The surface this binder covers is a largely nonpolar patch of helices, bordered by loops and charged side chains, on a ubiquinol-cytochrome c chaperone domain-containing protein from Botryosphaeriales. Every complex described here is a computed model, and every binding outcome is a prediction drawn from such models rather than a measurement.

The target sequence, possibly one domain of the protein: MASRSACRACRRALQLRAPAPQQQQTRYLSQTRAVLASQPYIEAQPAREGPAAVPDTSSPPPPTTTASQKLPRKAVSNVVAEQLRQRAGASTETYVAYGATELLFRECAAQAAYRVERDADGEAPKTAKGEDLGVGEGAWYQELNLTPTFATWAQVTFLHMHLLTTRLRQFPPAHAPSWQQHLIDHFSYAAEARMASEHNIVARAVRNKYLKDLFVQWRGVTAAYDEGLVRGDAVLAAALWRNLWKGEELRPRELAMLVAYVRREVARLGRLSDAEIAAGDVGFGDLRSERRVVDEKSTMMDKPFGADE

The starting design, a 72-residue minibinder: MSSEEFFEELKNPENLEEFLKRADDDELIEGFKKLVEYFQEQPGDPSDDQVKIIEKFIAHILYRPGYLFIFR

In silico complex, binder last:
Amino acid sequence: MASRSACRACRRALQLRAPAPQQQQTRYLSQTRAVLASQPYIEAQPAREGPAAVPDTSSPPPPTTTASQKLPRKAVSNVVAEQLRQRAGASTETYVAYGATELLFRECAAQAAYRVERDADGEAPKTAKGEDLGVGEGAWYQELNLTPTFATWAQVTFLHMHLLTTRLRQFPPAHAPSWQQHLIDHFSYAAEARMASEHNIVARAVRNKYLKDLFVQWRGVTAAYDEGLVRGDAVLAAALWRNLWKGEELRPRELAMLVAYVRREVARLGRLSDAEIAAGDVGFGDLRSERRVVDEKSTMMDKPFGADE
Amino acid sequence: MSSEEFFEELKNPENLEEFLKRADDDELIEGFKKLVEYFQEQPGDPSDDQVKIIEKFIAHILYRPGYLFIFR
């Protein structure tokens, strides 16, 4: 009974957008290699301000004051809700949407918060693969046995951004593309800042190379997670394993718990109104609450596995 | 048997189903690790066959302890 409701909610979350199918199946093992190659590698690239995804129609004009365009929006949720109620595209809509998506992004990025602790010489501990090894105390590190690295942070953040993306696709067509783009833009700024400040990647060309690689990964996880949400738990589990555990040790209980978490959060976000999403306070749940679910009997356990073949 | 030979055998759906039905838990995990190591050595994005085989292994690995759920 409840499993059909979650399945129907997942289908509704995806049916407003047809994904581009040709890229989905070819990315799984490449993403594993791309993550493994995420260590610093210096190649000459042109210096570049921030992510190129920001539209060039943004602000060339010198404002009369910088404060007038950047209001601290303590009541952002109320303003965004009113604007989504059919207000014509007022000049403030872009700043309100950008602020709301920043709040949404911060919830995504907070899930795998970590820090890098350095010694007196500025050196951090390293993983066996040479990545800066951080310190993280949240459930994503402790319960899933994930290693606190930049790559792990990026992948946990991508998962939650994808959950939001499935919901943002249901926004009115006039707004949905921009809200999705703002979410990606916030990731881009946060990721570059973290590379520079937490990981001491001072060369802009190196950061731009990592950002380019991260955008390839983002497109890959979007395709892989969309496919898993439609096709079933094994497909979703494979996508999560490749992207979060980097194709390494398989942890079946933790993976099952994560599949249950993803299904629950997709369903929950689907029940929230556009105004509730735009308020920026979605409150992602505790993945540990799915422990009870992983002990429930699968409906497939009553059938011989592989009987259809 | 080399990892390449193992993968090529499993591209035949009958061989894949036979292996997955007969493998004990250790053989299933060992076979999965062997496939992953082989695929990680290959350039480019995974083929449809590679993706299908990995998904079938994960389905069996999650099914045996009862973790593979049809949604509640």

At the start, binder residues F32 and V36 in helix 3, with I54 and I58 in helix 4, gather around target W241. Each mutant is made from, and compared with, the best binder so far, called the working design.

If D25Y and D45P were the only differences from the starting design, would binding remain the same? No, it is predicted to increase. In helix 3, binder D25 has no lasting contact, and Y25 only grazes target P252. In a binder loop, D45 hydrogen-bonds to target T26, whereas P45 rests against target R27. The binder shifts, and its L68 and F71 lose their packing on target D233 and R263. Proline may usefully stiffen the loop, but neither mutation can be credited alone. Both enter the working design.

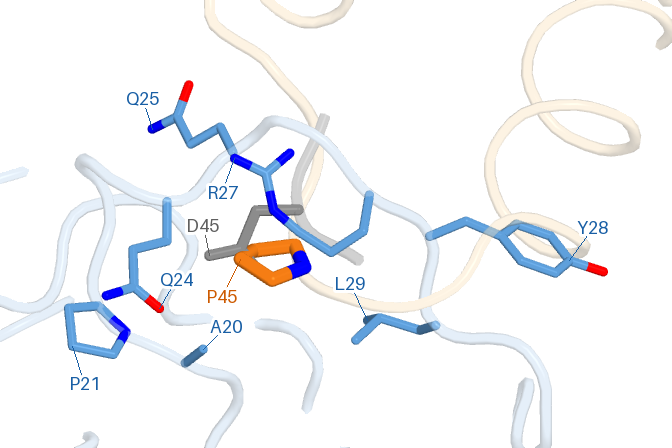
D45P near target Q24, R27 and Y28, with the old side chain in gray, the new one in orange and target residues in blue. In every panel, a dashed line is a polar contact in that particular model; the text goes by what most predictions agree on, which may be fewer bonds.

Would the mutant with E17K and D48G bind better or worse than the working design? Neither; it is predicted to bind about the same. E17K, in helix 2, removes a like charge from beside target E309 but finds no new partner. Position 48, in helix 4, has no steady contact before or after. Binder E55 also loses its salt bridge to target R231. These effects may be small or may cancel, and neither mutation is kept.

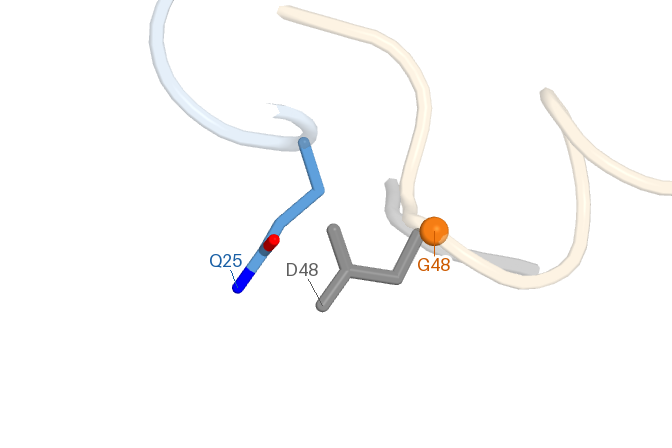
D48G, shown with target Q25.

Would A59L compromise the binder's hold on the target? Yes, the predicted hold weakens. Binder A59, in helix 4, lies against target F305. Leucine keeps that contact and reaches target A234, but the binder moves. The space probably suits a small side chain, so an added contact need not mean a better fit. Alanine stays.

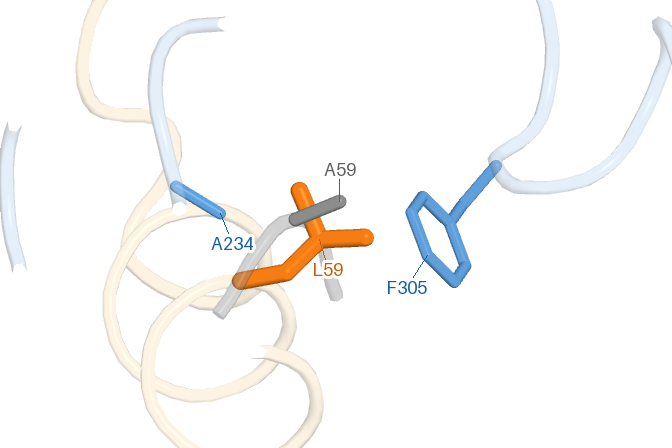
A59L beside target A234 and F305.

Assuming the Y63E mutant were built, would it beat the working design? Probably not; it is expected to fall short. Binder Y63, in helix 4, leans on target F305 and hydrogen-bonds to the backbone of target K303. Glutamate does neither, the pose changes, and the salt bridge from binder E55 disappears. A shorter, charged side chain seems a poor substitute for the ring and its hydroxyl, so tyrosine remains.

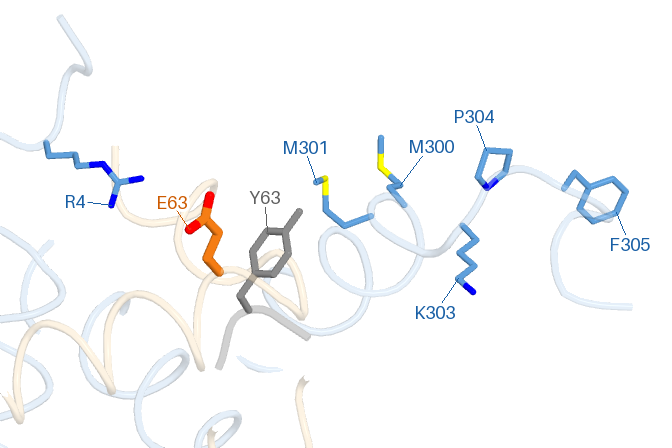
Y63E with target M300, M301, K303 and F305.

Gain, loss or no change from E55V? A large predicted loss. Binder E55, in helix 4, touches target V235 and pairs with target R231, although it also sits near the like charge of target E227. Valine offers only nonpolar contact with target A234 and V235, and the binder repositions. A polar side chain may suit this partly charged spot. The missing salt bridge is unlikely to be the whole reason, since the E17K and D48G mutant loses it at no net cost. Glutamate is retained.

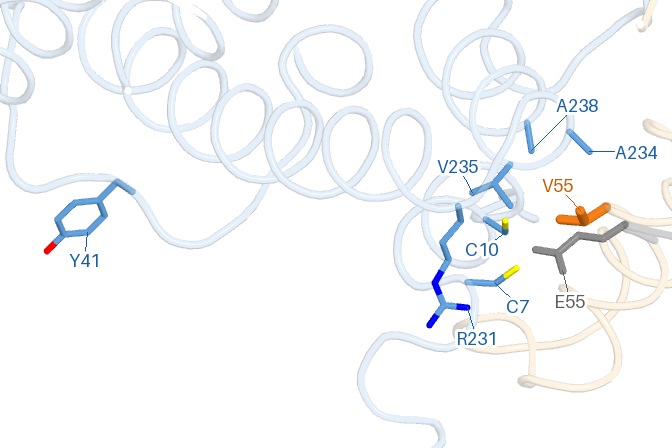
E55V near target R231, A234 and V235.

With V51N and A59V as the only changes, would binding stay the same? No, modelled binding decreases. In helix 4, N51 forms a hydrogen bond to target R242, which V51 only brushes. Binder V59, like leucine before it, adds target A234 to the contact with target F305 as the pose moves. Crowding at position 59 would fit both results, though V51N may share the blame. Both mutations are dropped.

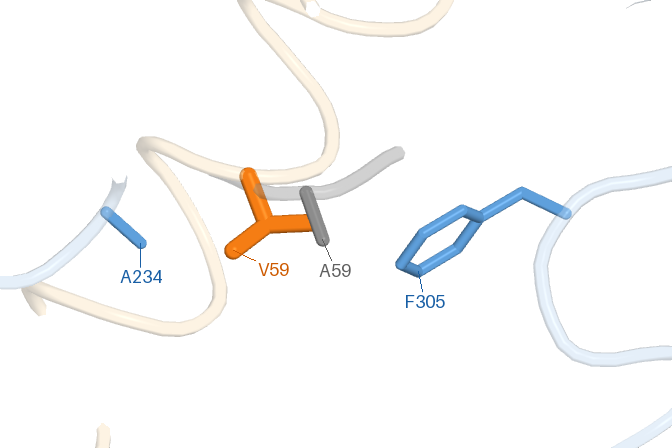
A59V beside target A234 and F305.

Would the mutant carrying P43V and E55L bind the target better or worse than the working design? Far worse, by prediction. In the binder loop, V43 gives up proline's faint contact with target S30. Binder L55 still meets target V235 but cannot pair with target R231, and in the altered pose binder I54 leaves target W241. This echoes E55V and suggests that nonpolar replacements are unsuitable at position 55, although P43V is not tested alone. The working design stands.

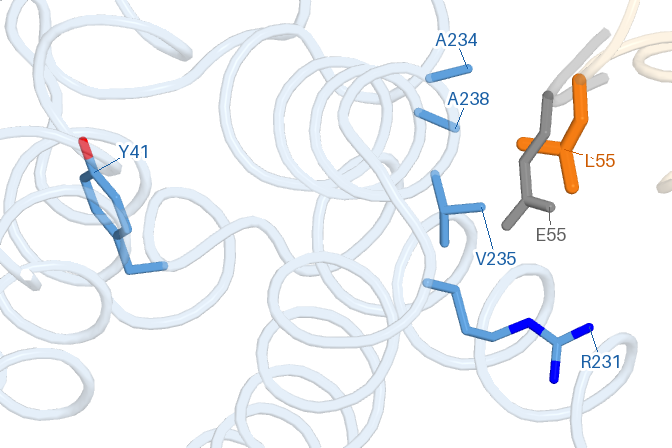
E55L near target R231, V235 and A238.

Would E41T with L62S be likely to loosen the binder's grip? Yes, the predicted grip is far weaker. Binder E41, in helix 3, has no stable contact, while L62, in helix 4, sits against target P252. The mutant cannot be placed on the target reliably, so its contacts are unknown. Losing the nonpolar leucine is the likelier cause, but the pair cannot prove it. Neither mutation is adopted.

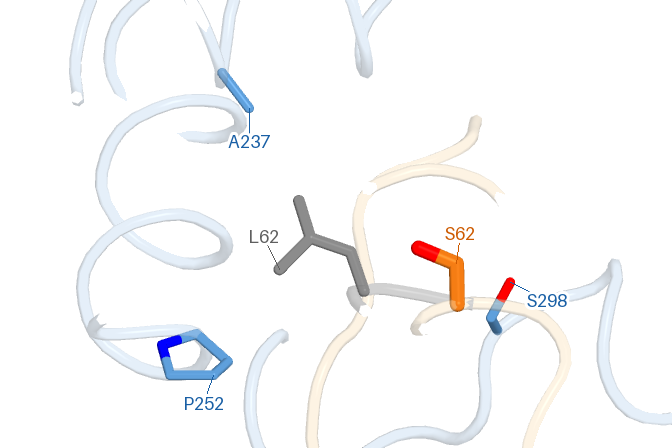
L62S with target A237, P252 and S298.

If a mutant carrying Q42A and F71Y were built, would it outdo the working design? Probably not; the predictions put them about even. In the binder loop, A42 loses glutamine's light touch on target S30. In the tail, F71 skims target D233, whereas Y71 settles against target A260 and R263. As the binder shifts, its L68 regains target D233 and its E55 loses the salt bridge. The exchange brings no evident benefit and is not kept.

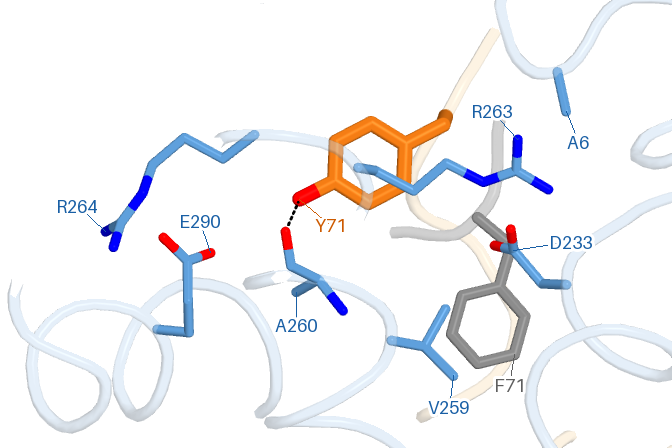
F71Y near target D233, A260 and R263.

Do R22K and P46L bring a gain, a loss or no change? A large predicted gain. Position 22, in helix 2, makes no steady contact either way. Binder P46 only grazes target T26 and R27, but L46 packs against target L29 and forms a backbone-to-backbone hydrogen bond with target R27. Unlike proline, leucine has a backbone NH to donate, which may help the two loops pair. The binder resettles, its L68 meeting target D233 and its E55 parting from target R231. The contacts point to P46L without isolating it, and both mutations are carried forward.

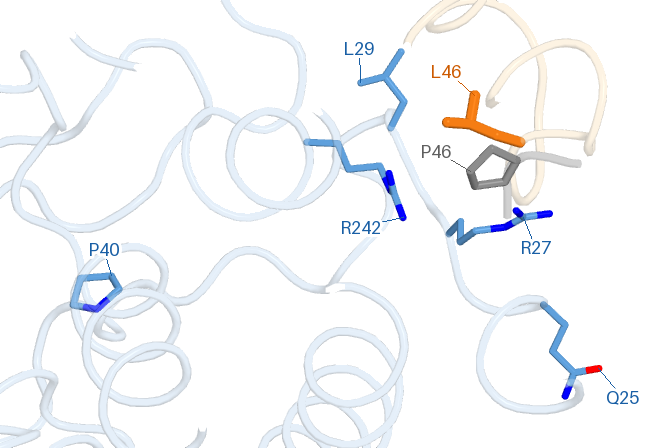
P46L with target Q25, R27 and L29.

If P65I were the only difference from this new working design, would binding be unchanged? No, it is computed to increase. At the end of helix 4, P65 hardly reaches target K297, whereas isoleucine nestles against target P252, R253 and V294. The pose adjusts: binder I58 trades target W241 for L255, binder L62 gains target A256, and binder Y67 leaves target P252 and R253 while forming a hydrogen bond to target D233. The larger nonpolar side chain appears to fill space that proline cannot. P65I joins the working design.

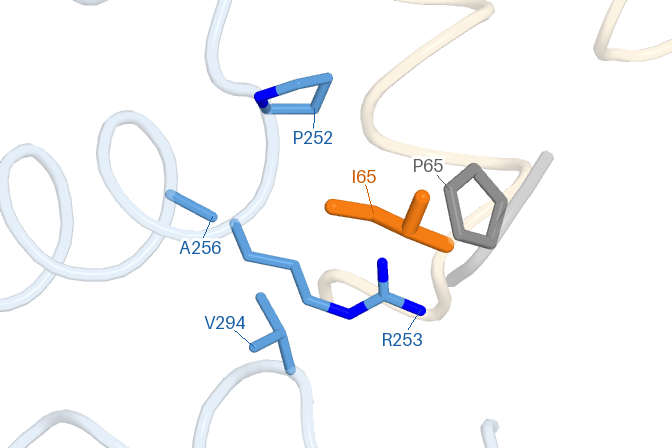
P65I among target P252, R253, A256 and V294.

Would a mutant with L62S alone bind better or worse? Far worse, the model predicts. Binder L62 now rests on target A256, and serine holds no lasting contact. Binder Y67 also loses target D233, although binder V36 picks up target G247. This time the loss belongs to position 62, probably because a small polar side chain leaves a gap in the nonpolar interface. Leucine stays.

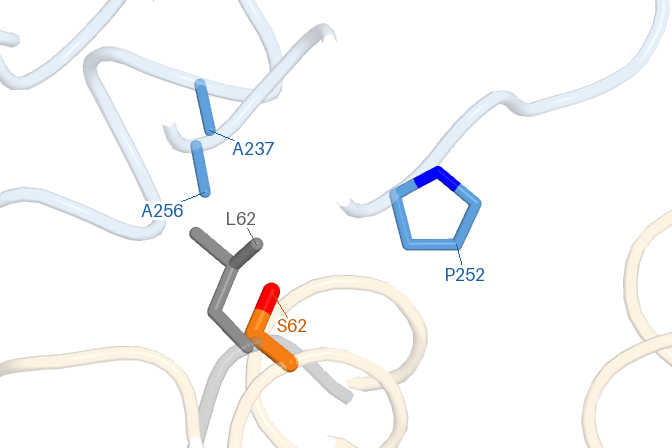
L62S with target A237, P252 and A256.

Would D48L and R72Q compromise the hold on the target? Yes, it is expected to weaken. Binder D48 now forms a salt bridge with target R27, which leucine exchanges for contact with target L29. At the binder's tip, Q72 loses arginine's glancing contacts with the target's first residues and G232. The binder moves, its Q40 and P45 slip off target L29 and Y28, and its L46 loses the backbone pairing with target R27. Disruption around that target loop is a plausible cause, though either mutation could contribute. Both are set aside.

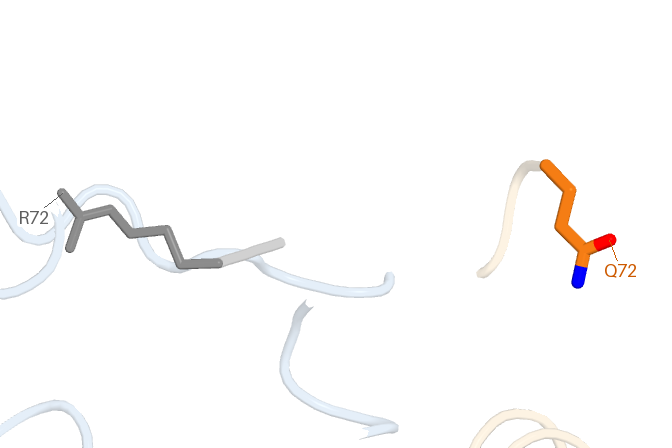
R72Q, with the old binder laid onto the new pose and no target residue near enough to draw.

Assuming the G44I mutant were built, would it beat the working design? Probably not; its predicted binding falls short. Glycine and isoleucine alike merely brush target Y28 from the binder loop. In the shifted pose, binder F69 gains target F305, while binder Q40 and I58 lose target L29 and L255. The local contacts do not explain the result, but the loop may need glycine's flexibility. G44 is retained.

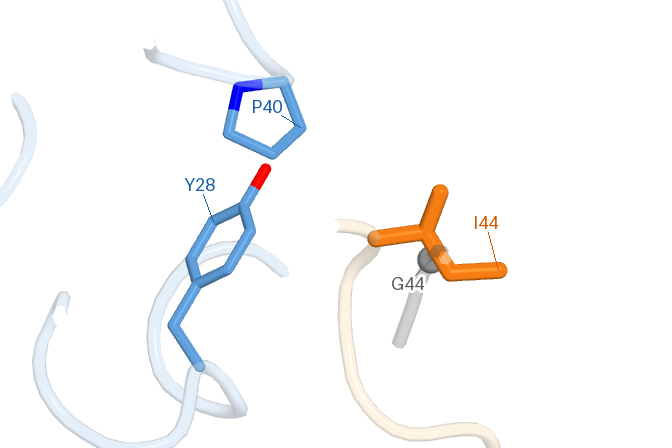
G44I near target Y28 and P40.

The best design overall carries R22K, D25Y, D45P, P46L and P65I. It is predicted to bind far better than the starting design, with a confidently modelled interface.

Its sequence: MSSEEFFEELKNPENLEEFLKKADYDELIEGFKKLVEYFQEQPGPLSDDQVKIIEKFIAHILYRIGYLFIFR

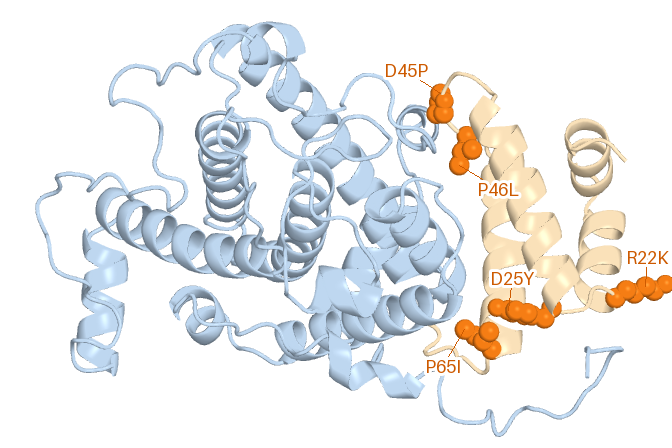
The whole final complex, with the target in pale blue, the binder in pale orange and side chains that differ from the start as orange spheres.

Against this target, the predictions favor a broad nonpolar binder face. Binder F32, V36 and I54 cover target W241, binder I58 and I61 meet target L250, and bulky aliphatic side chains at binder positions 62 and 65 cover target A256, P252 and V294. They also favor a binder loop that follows target R27 to L29, with glycine at 44, proline at 45, a nonpolar residue capable of backbone hydrogen bonding at 46 and probably an acid nearby at 48. At the other edge, binder Y67 and the tail backbone hydrogen-bond to target D233.

On the evidence of earlier working designs, the predictions also prefer glutamate at binder position 55, a small residue at 59 and tyrosine at 63. The changes to avoid are nonpolar replacements at 55, added bulk at 44 or 59, serine at 62 and glutamate at 63.